# Antibody Fv variants against a bacterial DUF3606 domain-containing protein

Target, DUF3606 domain-containing protein: MTFHQQEKTMPDDLSNRGGQDRSRINVNEEHEVRYWTEALGVDEETLRKAVAEAGTSAEAVRTFLGKQ

Starting Fv, numbered sequentially along each chain: VH: QVQLVQSGAEVKKPGASVKVSCKGSGYTFTDYFMHWVRQAPGQRLEWIGEIAPFTGKTKYNQKFKGRVTLTVDISASTAYMELSSLRSEDTAVYYCARFTPSGSFDIWGQGTLVTVSS VL: DVVMTQSPLSLPVTPGEPASISCRSSQSLLGSSGYTSLNWYLQKPGQSPQLLIYGVSKRASGVPDRFSGSGSGTDFTLKISRVEAEDVGVYYCMQDLYSPFTFGQGTKVEIK

Predicted structure:
Amino acid sequence: MTFHQQEKTMPDDLSNRGGQDRSRINVNEEHEVRYWTEALGVDEETLRKAVAEAGTSAEAVRTFLGKQ
Amino acid sequence: QVQLVQSGAEVKKPGASVKVSCKGSGYTFTDYFMHWVRQAPGQRLEWIGEIAPFTGKTKYNQKFKGRVTLTVDISASTAYMELSSLRSEDTAVYYCARFTPSGSFDIWGQGTLVTVSS
Amino acid sequence: DVVMTQSPLSLPVTPGEPASISCRSSQSLLGSSGYTSLNWYLQKPGQSPQLLIYGVSKRASGVPDRFSGSGSGTDFTLKISRVEAEDVGVYYCMQDLYSPFTFGQGTKVEIK
């Protein structure tokens, strides 16, 4: 009855179950835009494009930026 | 569970260098800035600097310019702080702390006591 | 550097009573985006600091609702509505708008 649900652990939830803390990028918050532009080494235009193309997952955005 | 685990206490002589490590686990290391903060005995917390693990880009408190170097090893999820030309006033507990997109230090390492004595 | 000034520096309290800590910054902490970069940390005896409040008034995950933050511009307050024994330690305010990030002197809260 206590089988682990690996695929159902939500990445935007800071779970204790051995889970990954996976960040979401909110480009509607200016302090997040400033954070992520510095953290990822891109300008705001590039960040907004990456989120528009790849979604709000920080992992997806990093992958998108690596393909540029 | 999100954790930052630091290397053990160090005793150094004036003029030496120290390198403190900070291993992160339970989160995506490259999503968060790593900051370093120290606390000398009886003193307030003092910010040393930050590093963005994804780019390696750093910013330093000007007070430490030329003496501090922050680095990361992404494959090991580990940040490092090296402080050179140590003086007795560098005796402090050194903390690593994760900085979040919401603008806070939400997770701190356990601290590393660095003692500089002649 | 932005100077952060706390008062009082020592605050003995009786359990169950309220506590109030003031923090004043030498410059406004209101950023151009409208976000105010003021945080509160608690350092319990023998422990690392832990986040209590960020963005003036937002409680970090797991922080009880007896902790509340308020203020704007240069004047900020942390309140504990009813102090419990586990609330003892040193409370720090911190600003992260201007480099270098700077902390207040700390307010030692202890049971009397």

All structures and binding changes here were computed rather than measured.

## Variant 1

VH p.Phe54Ser + VH p.Pro101Ile was predicted to destabilize the complex. In the parent sequence, CDR-H2 Phe54 lay against target Leu40 and Arg62, and CDR-H3 Pro101 against target Glu32, Tyr35 and Trp36. The variant could not be placed reliably. Losing either the aromatic surface or proline's rigid ring may have been responsible.

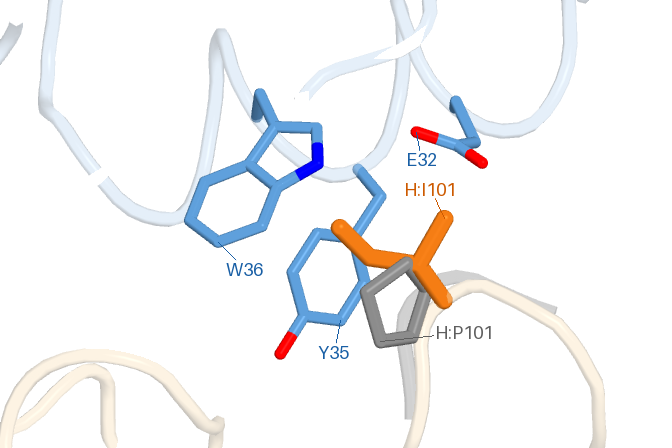
VH p.Pro101Ile overlaid on the parent pose, with the old side chain gray, the new one orange, and target Glu32, Tyr35 and Trp36 blue. These views use one predicted model apiece and draw its polar contacts as dashes; only those that persist from model to model count as bonds in the text.

## Variant 2

With VH p.Arg98Gly, predicted binding was weaker. Arg98, at the base of CDR-H3, had formed a salt bridge with target Asp21. No dependable pose emerged, but glycine cannot pair with a carboxylate and may also have loosened the loop.

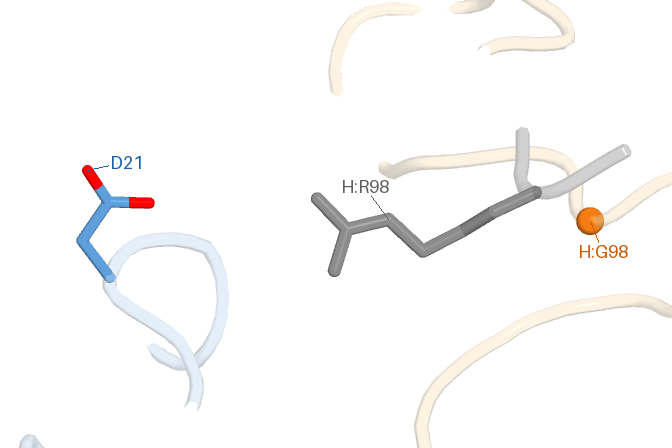
VH p.Arg98Gly beside target Asp21.

## Variant 3

VH p.Phe54Ser + VH p.Ser102Ile made the modelled interface deteriorate. CDR-H3 Ser102 had only grazed target His31, and the new contacts were uncertain. Both variants carrying VH Ser54 fared worse, suggesting that a small polar group could not replace the ring against target Leu40 and Arg62, although neither isolated that mutation.

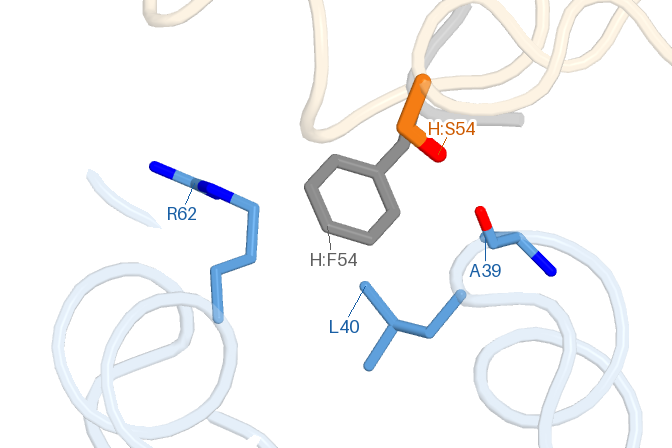
VH p.Phe54Ser overlaid on the parent pose, with target Ala39, Leu40 and Arg62.

## Variant 4

VH p.Ala52Arg + VH p.Ser102Asn weakened predicted binding. CDR-H2 Ala52 had lightly contacted target Glu38 and Ala39, as VH Ser102 had target His31. Arginine may have been too bulky despite the nearby acid, but without a trustworthy pose the cause remained open.

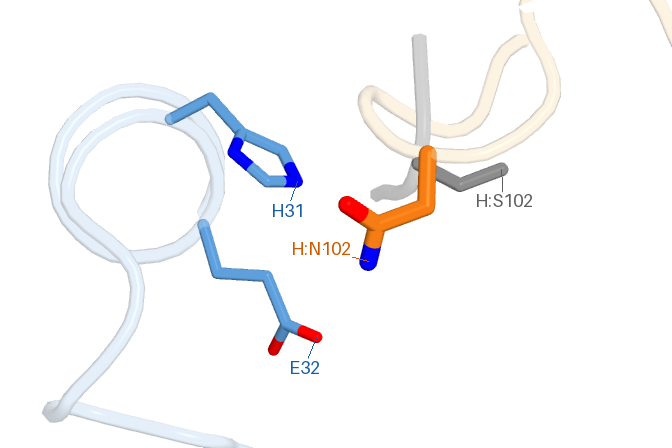
VH p.Ser102Asn overlaid on the parent pose, near target His31 and Glu32.

## Variant 5

VH p.Thr30Trp + VH p.Thr55Phe was predicted to destabilize the complex. CDR-H1 Thr30 had rested on target Arg62, and CDR-H2 Thr55 on target Leu40. The variant's binding geometry was unresolved; one or both aromatic rings may have crowded this patch.

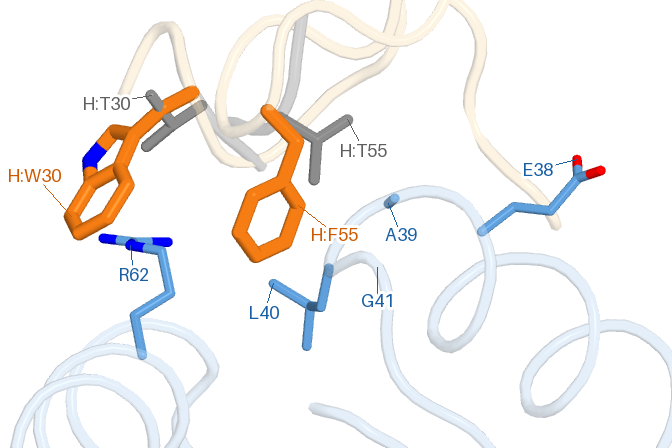
VH p.Thr30Trp + VH p.Thr55Phe overlaid on the parent pose, with target Glu38 to Gly41 and Arg62.

## Variant 6

With VL p.Gly31Phe, predicted binding was much stronger. The CDR-L1 glycine had made no stable contact, whereas phenylalanine packed against target Glu30. The Fv shifted, and VL Ser33 gained a hydrogen bond to the same glutamate. VH Gly26 and Tyr27 lost contacts with target Asp21, and VH Asp31 lost its bond to the backbone of target Ser23. The added packing surface apparently outweighed these losses. This variant became the parent sequence.

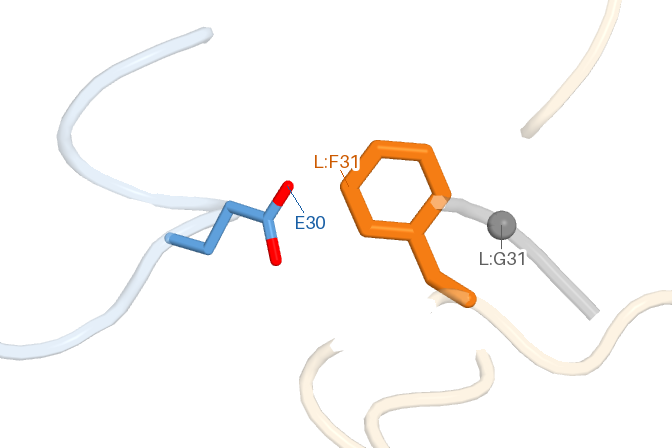
VL p.Gly31Phe beside target Glu30.

## Variant 7

After VH p.Phe33Tyr + VL p.Tyr54Phe, the modelled interface deteriorated sharply. CDR-H1 Phe33 had covered target Tyr35, Glu38 and Ala39, while VL framework Tyr54 had only brushed target Pro11. No reliable pose was found. A hydroxyl forced into the packed VH site was a plausible cause, but the two mutations were not separated.

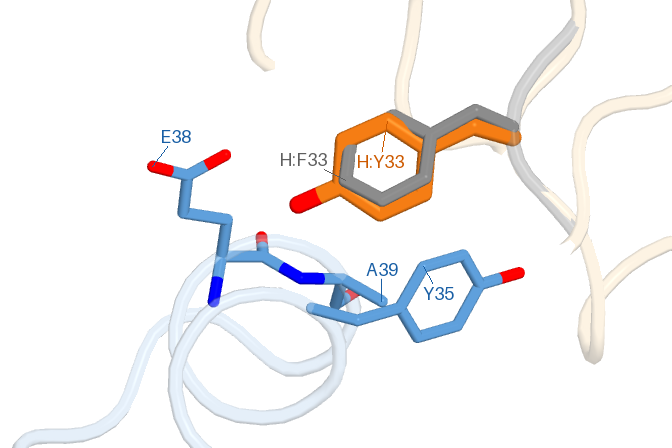
VH p.Phe33Tyr overlaid on the parent pose, with target Tyr35, Glu38 and Ala39.

## Variant 8

VH p.Thr30Leu + VL p.Ser33Glu was predicted to stabilize the complex. In CDR-H1, leucine traded threonine's hydrogen bond to target Arg62 for packing, which arginine's long aliphatic stem can support. In CDR-L1, Ser33 had bonded to and packed against target Glu30, but Glu33 held no lasting contact, perhaps through charge repulsion. As the pose moved, VL Ser32 switched from hydrogen bonding to packing with target Glu30. Neither mutation could be credited alone, and both were carried forward.

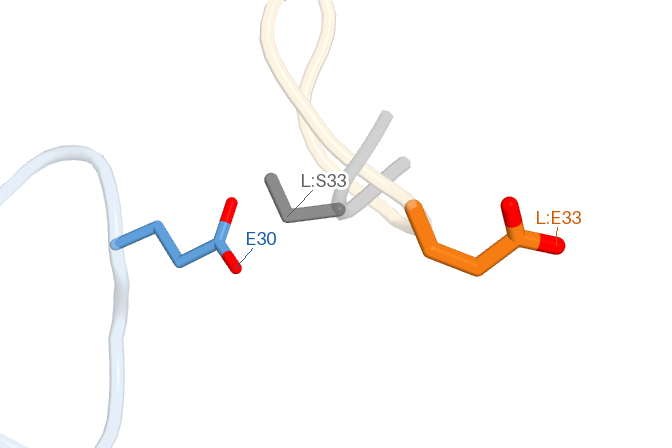
VL p.Ser33Glu near target Glu30.

## Variant 9

With VH p.Phe33Ile + VH p.Phe99Leu, the modelled interface improved. CDR-H1 Ile33 kept the packing against target Tyr35, Glu38 and Ala39 and added a backbone hydrogen bond to that tyrosine. CDR-H3 Leu99 retained both its packing and its backbone bond with target Tyr35. The pose adjusted, bringing VH Ala52 onto target Ala39 and taking VH Thr55 off target Leu40. The smaller side chains may together have let the target helix sit closer. Both entered the parent sequence.

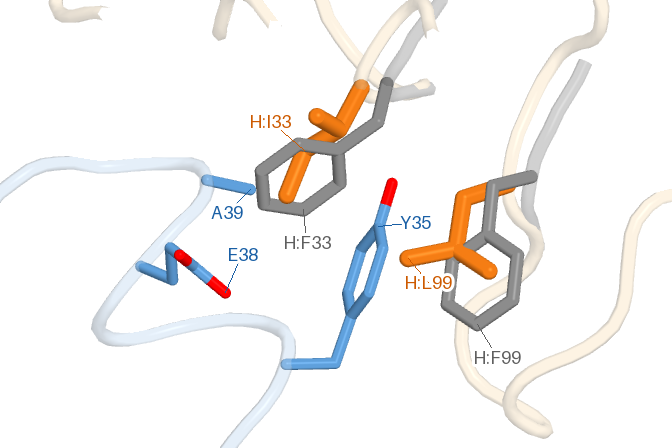
VH p.Phe33Ile + VH p.Phe99Leu with target Tyr35, Glu38 and Ala39.

## Variant 10

VH p.Pro101Leu + VH p.Ser102Gly left predicted binding much weaker. Leu101 still met target Tyr35 and Trp36 but lacked proline's contact with target Glu32, and Gly102 gave up serine's faint contact with target His31. In the shifted pose, VH Leu99 lost its backbone hydrogen bond to target Tyr35. Removing a proline while adding a glycine probably made CDR-H3 too flexible to hold its shape.

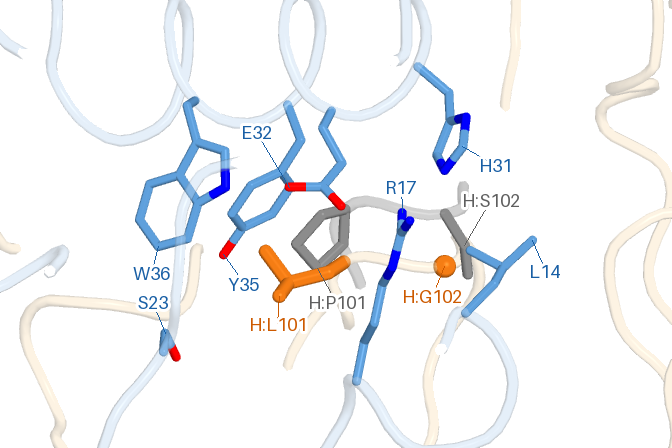
VH p.Pro101Leu + VH p.Ser102Gly among target residues including His31, Glu32, Tyr35 and Trp36.

## Variant 11

VH p.Thr28Ile + VL p.Tyr35Asp left predicted binding about the same. CDR-H1 Ile28 exchanged threonine's hydrogen bond to the backbone of target Asp21 for packing against target Gln20 and Arg22. CDR-L1 Asp35 only skimmed target Glu30 and His31, where tyrosine had packed against the histidine. The Fv moved, and VL Asp96 gained a backbone hydrogen bond to target Arg34. Gains and losses seemed to cancel, and the parent sequence was kept.

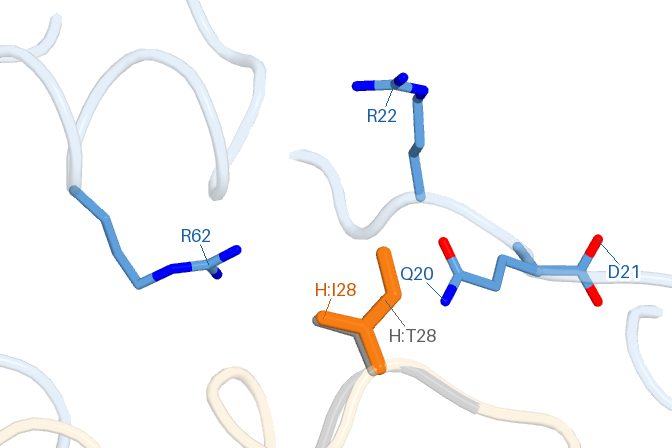
VH p.Thr28Ile with target Gln20, Asp21, Arg22 and Arg62.

## Variant 12

VH p.Leu30Asp + VL p.Phe31Ala was predicted to destabilize the complex. VH Asp30 still packed against target Arg62 and added a salt bridge to it. VL Ala31, however, lost the ring's contacts with target Glu30, His31 and Arg34. In the altered pose, VL Leu97 lost its backbone bond to target Arg34, while VL Glu33 formed a salt bridge with that arginine and packed against target Glu30. The new ion pairs apparently could not replace the hydrophobic packing.

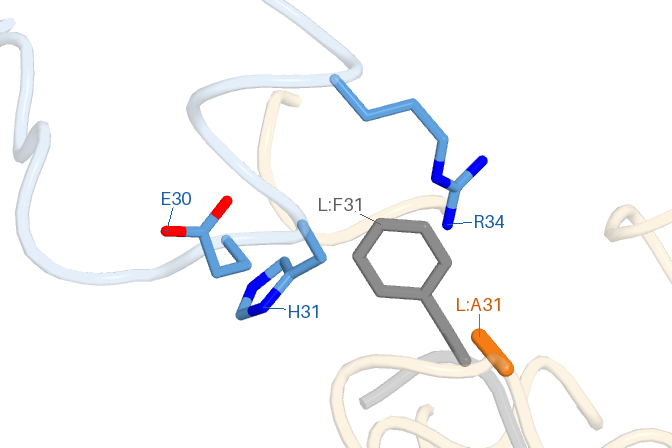
VL p.Phe31Ala with target Glu30, His31 and Arg34.

## Variant 13

With VL p.Phe31Tyr + VL p.Leu97Lys, the modelled interface was about as good as before. Tyr31 kept phenylalanine's packing with target Arg34 but not with Glu30 or His31, and CDR-L3 Lys97 lost the backbone bond to that arginine. A shift again brought VL Glu33 against target Glu30 and into a salt bridge with Arg34, which may have compensated while a ring remained. Neither mutation was retained.

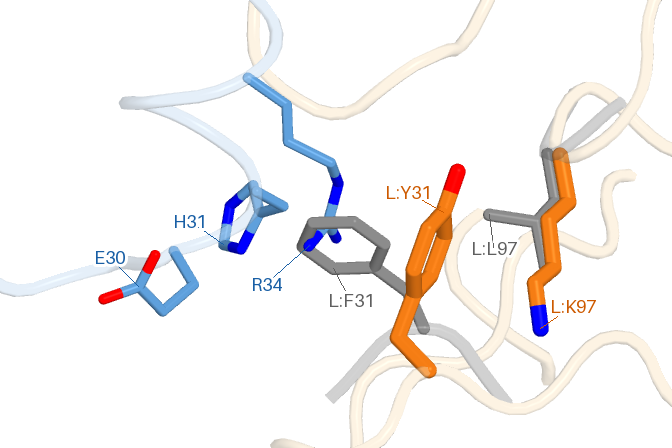
VL p.Phe31Tyr + VL p.Leu97Lys near target Glu30, His31 and Arg34.

## Variant 14

VH p.Tyr27Phe + VH p.Tyr32Phe made little difference to predicted binding. In CDR-H1, Phe27 packed against target Asp21, where tyrosine had only brushed target Gln20. Phe32, like the tyrosine it replaced, made glancing contact with target Ser23 and Tyr35, and now with Asp21 too. Neither hydroxyl appeared important in this parent sequence, which stayed in place.

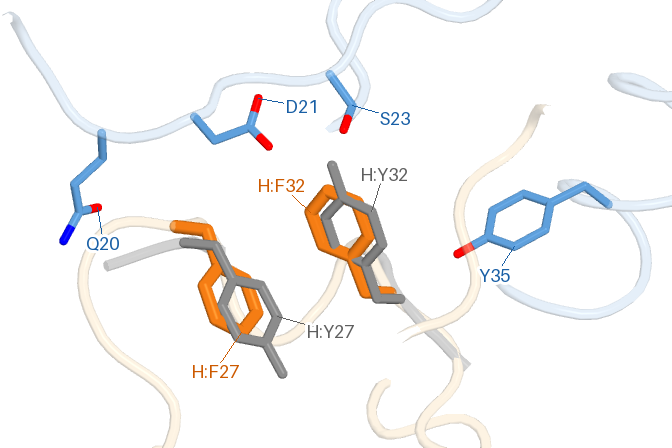
VH p.Tyr27Phe + VH p.Tyr32Phe with target Gln20, Asp21, Ser23 and Tyr35.

## Variant 15

VH p.Tyr27Phe + VL p.Tyr35Phe was predicted to leave the complex about equally stable. Despite a change in pose, VH Phe27 again met target Asp21, and VL Phe35 preserved tyrosine's packing against target His31. That contact presumably needed only the ring. The variant was not carried forward.

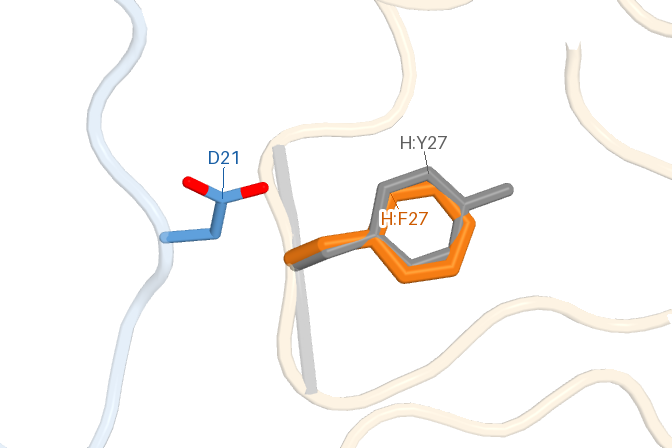
VH p.Tyr27Phe beside target Asp21.

## Variant 16

After VH p.Leu99Trp, predicted binding was essentially unchanged. Tryptophan kept the packing and backbone bond with target Tyr35 and also reached target Arg34. The repositioned Fv restored VH Thr55 against target Leu40 and gave VL Asp96 a backbone bond to target Arg34. The contacts did not explain why these additions brought no benefit, and leucine was kept.

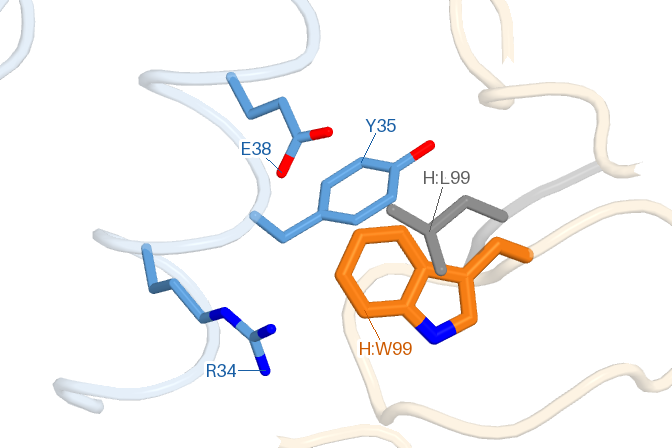
VH p.Leu99Trp with target Arg34, Tyr35 and Glu38.

## Final design and target preferences

Variant 9 was the best overall, with much stronger predicted binding than the starting Fv. It carried VH p.Thr30Leu + VH p.Phe33Ile + VH p.Phe99Leu + VL p.Gly31Phe + VL p.Ser33Glu.

Final Fv: VH: QVQLVQSGAEVKKPGASVKVSCKGSGYTFLDYIMHWVRQAPGQRLEWIGEIAPFTGKTKYNQKFKGRVTLTVDISASTAYMELSSLRSEDTAVYYCARLTPSGSFDIWGQGTLVTVSS VL: DVVMTQSPLSLPVTPGEPASISCRSSQSLLFSEGYTSLNWYLQKPGQSPQLLIYGVSKRASGVPDRFSGSGSGTDFTLKISRVEAEDVGVYYCMQDLYSPFTFGQGTKVEIK

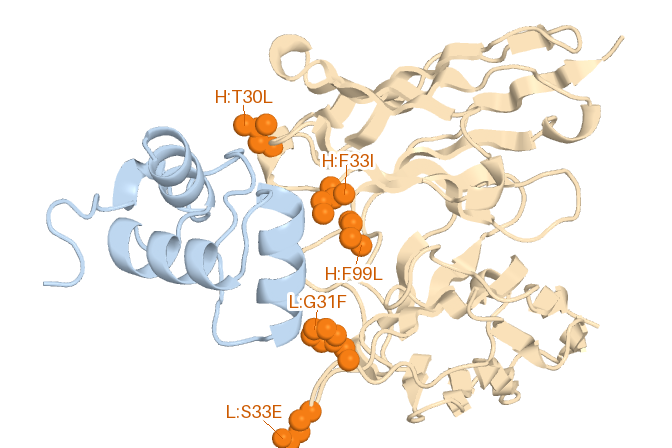
The final complex, with the target pale blue, the Fv pale orange and side chains that differ from the start as orange spheres.

The predictions favored a binder that surrounded target Tyr35 with hydrophobic side chains and backbone hydrogen bonds. VH Ile33, Leu99 and Pro101 formed this core, with tryptophan also tolerated at VH position 99. The clearest single preference was an aromatic ring at VL position 31, facing target Glu30, His31 and Arg34. VH Leu30 and Phe54 supplied nonpolar surface to the patch of target Leu40 and Arg62. Salt bridges joined VH Asp31 to target Arg62 and VH Lys59 to target Glu38, though neither was varied.

The predictions argued against a tiny side chain at VL position 31 and against glycine in place of VH Arg98. On the less certain evidence of paired mutations, they also disfavored replacing VH Pro101, shrinking VH Phe54 to serine, placing tyrosine at VH position 33, or adding very bulky residues at VH positions 30, 52 and 55. Overall, they favored well-fitted packing and a firmly shaped CDR-H3 over simply adding contacts or charge pairs.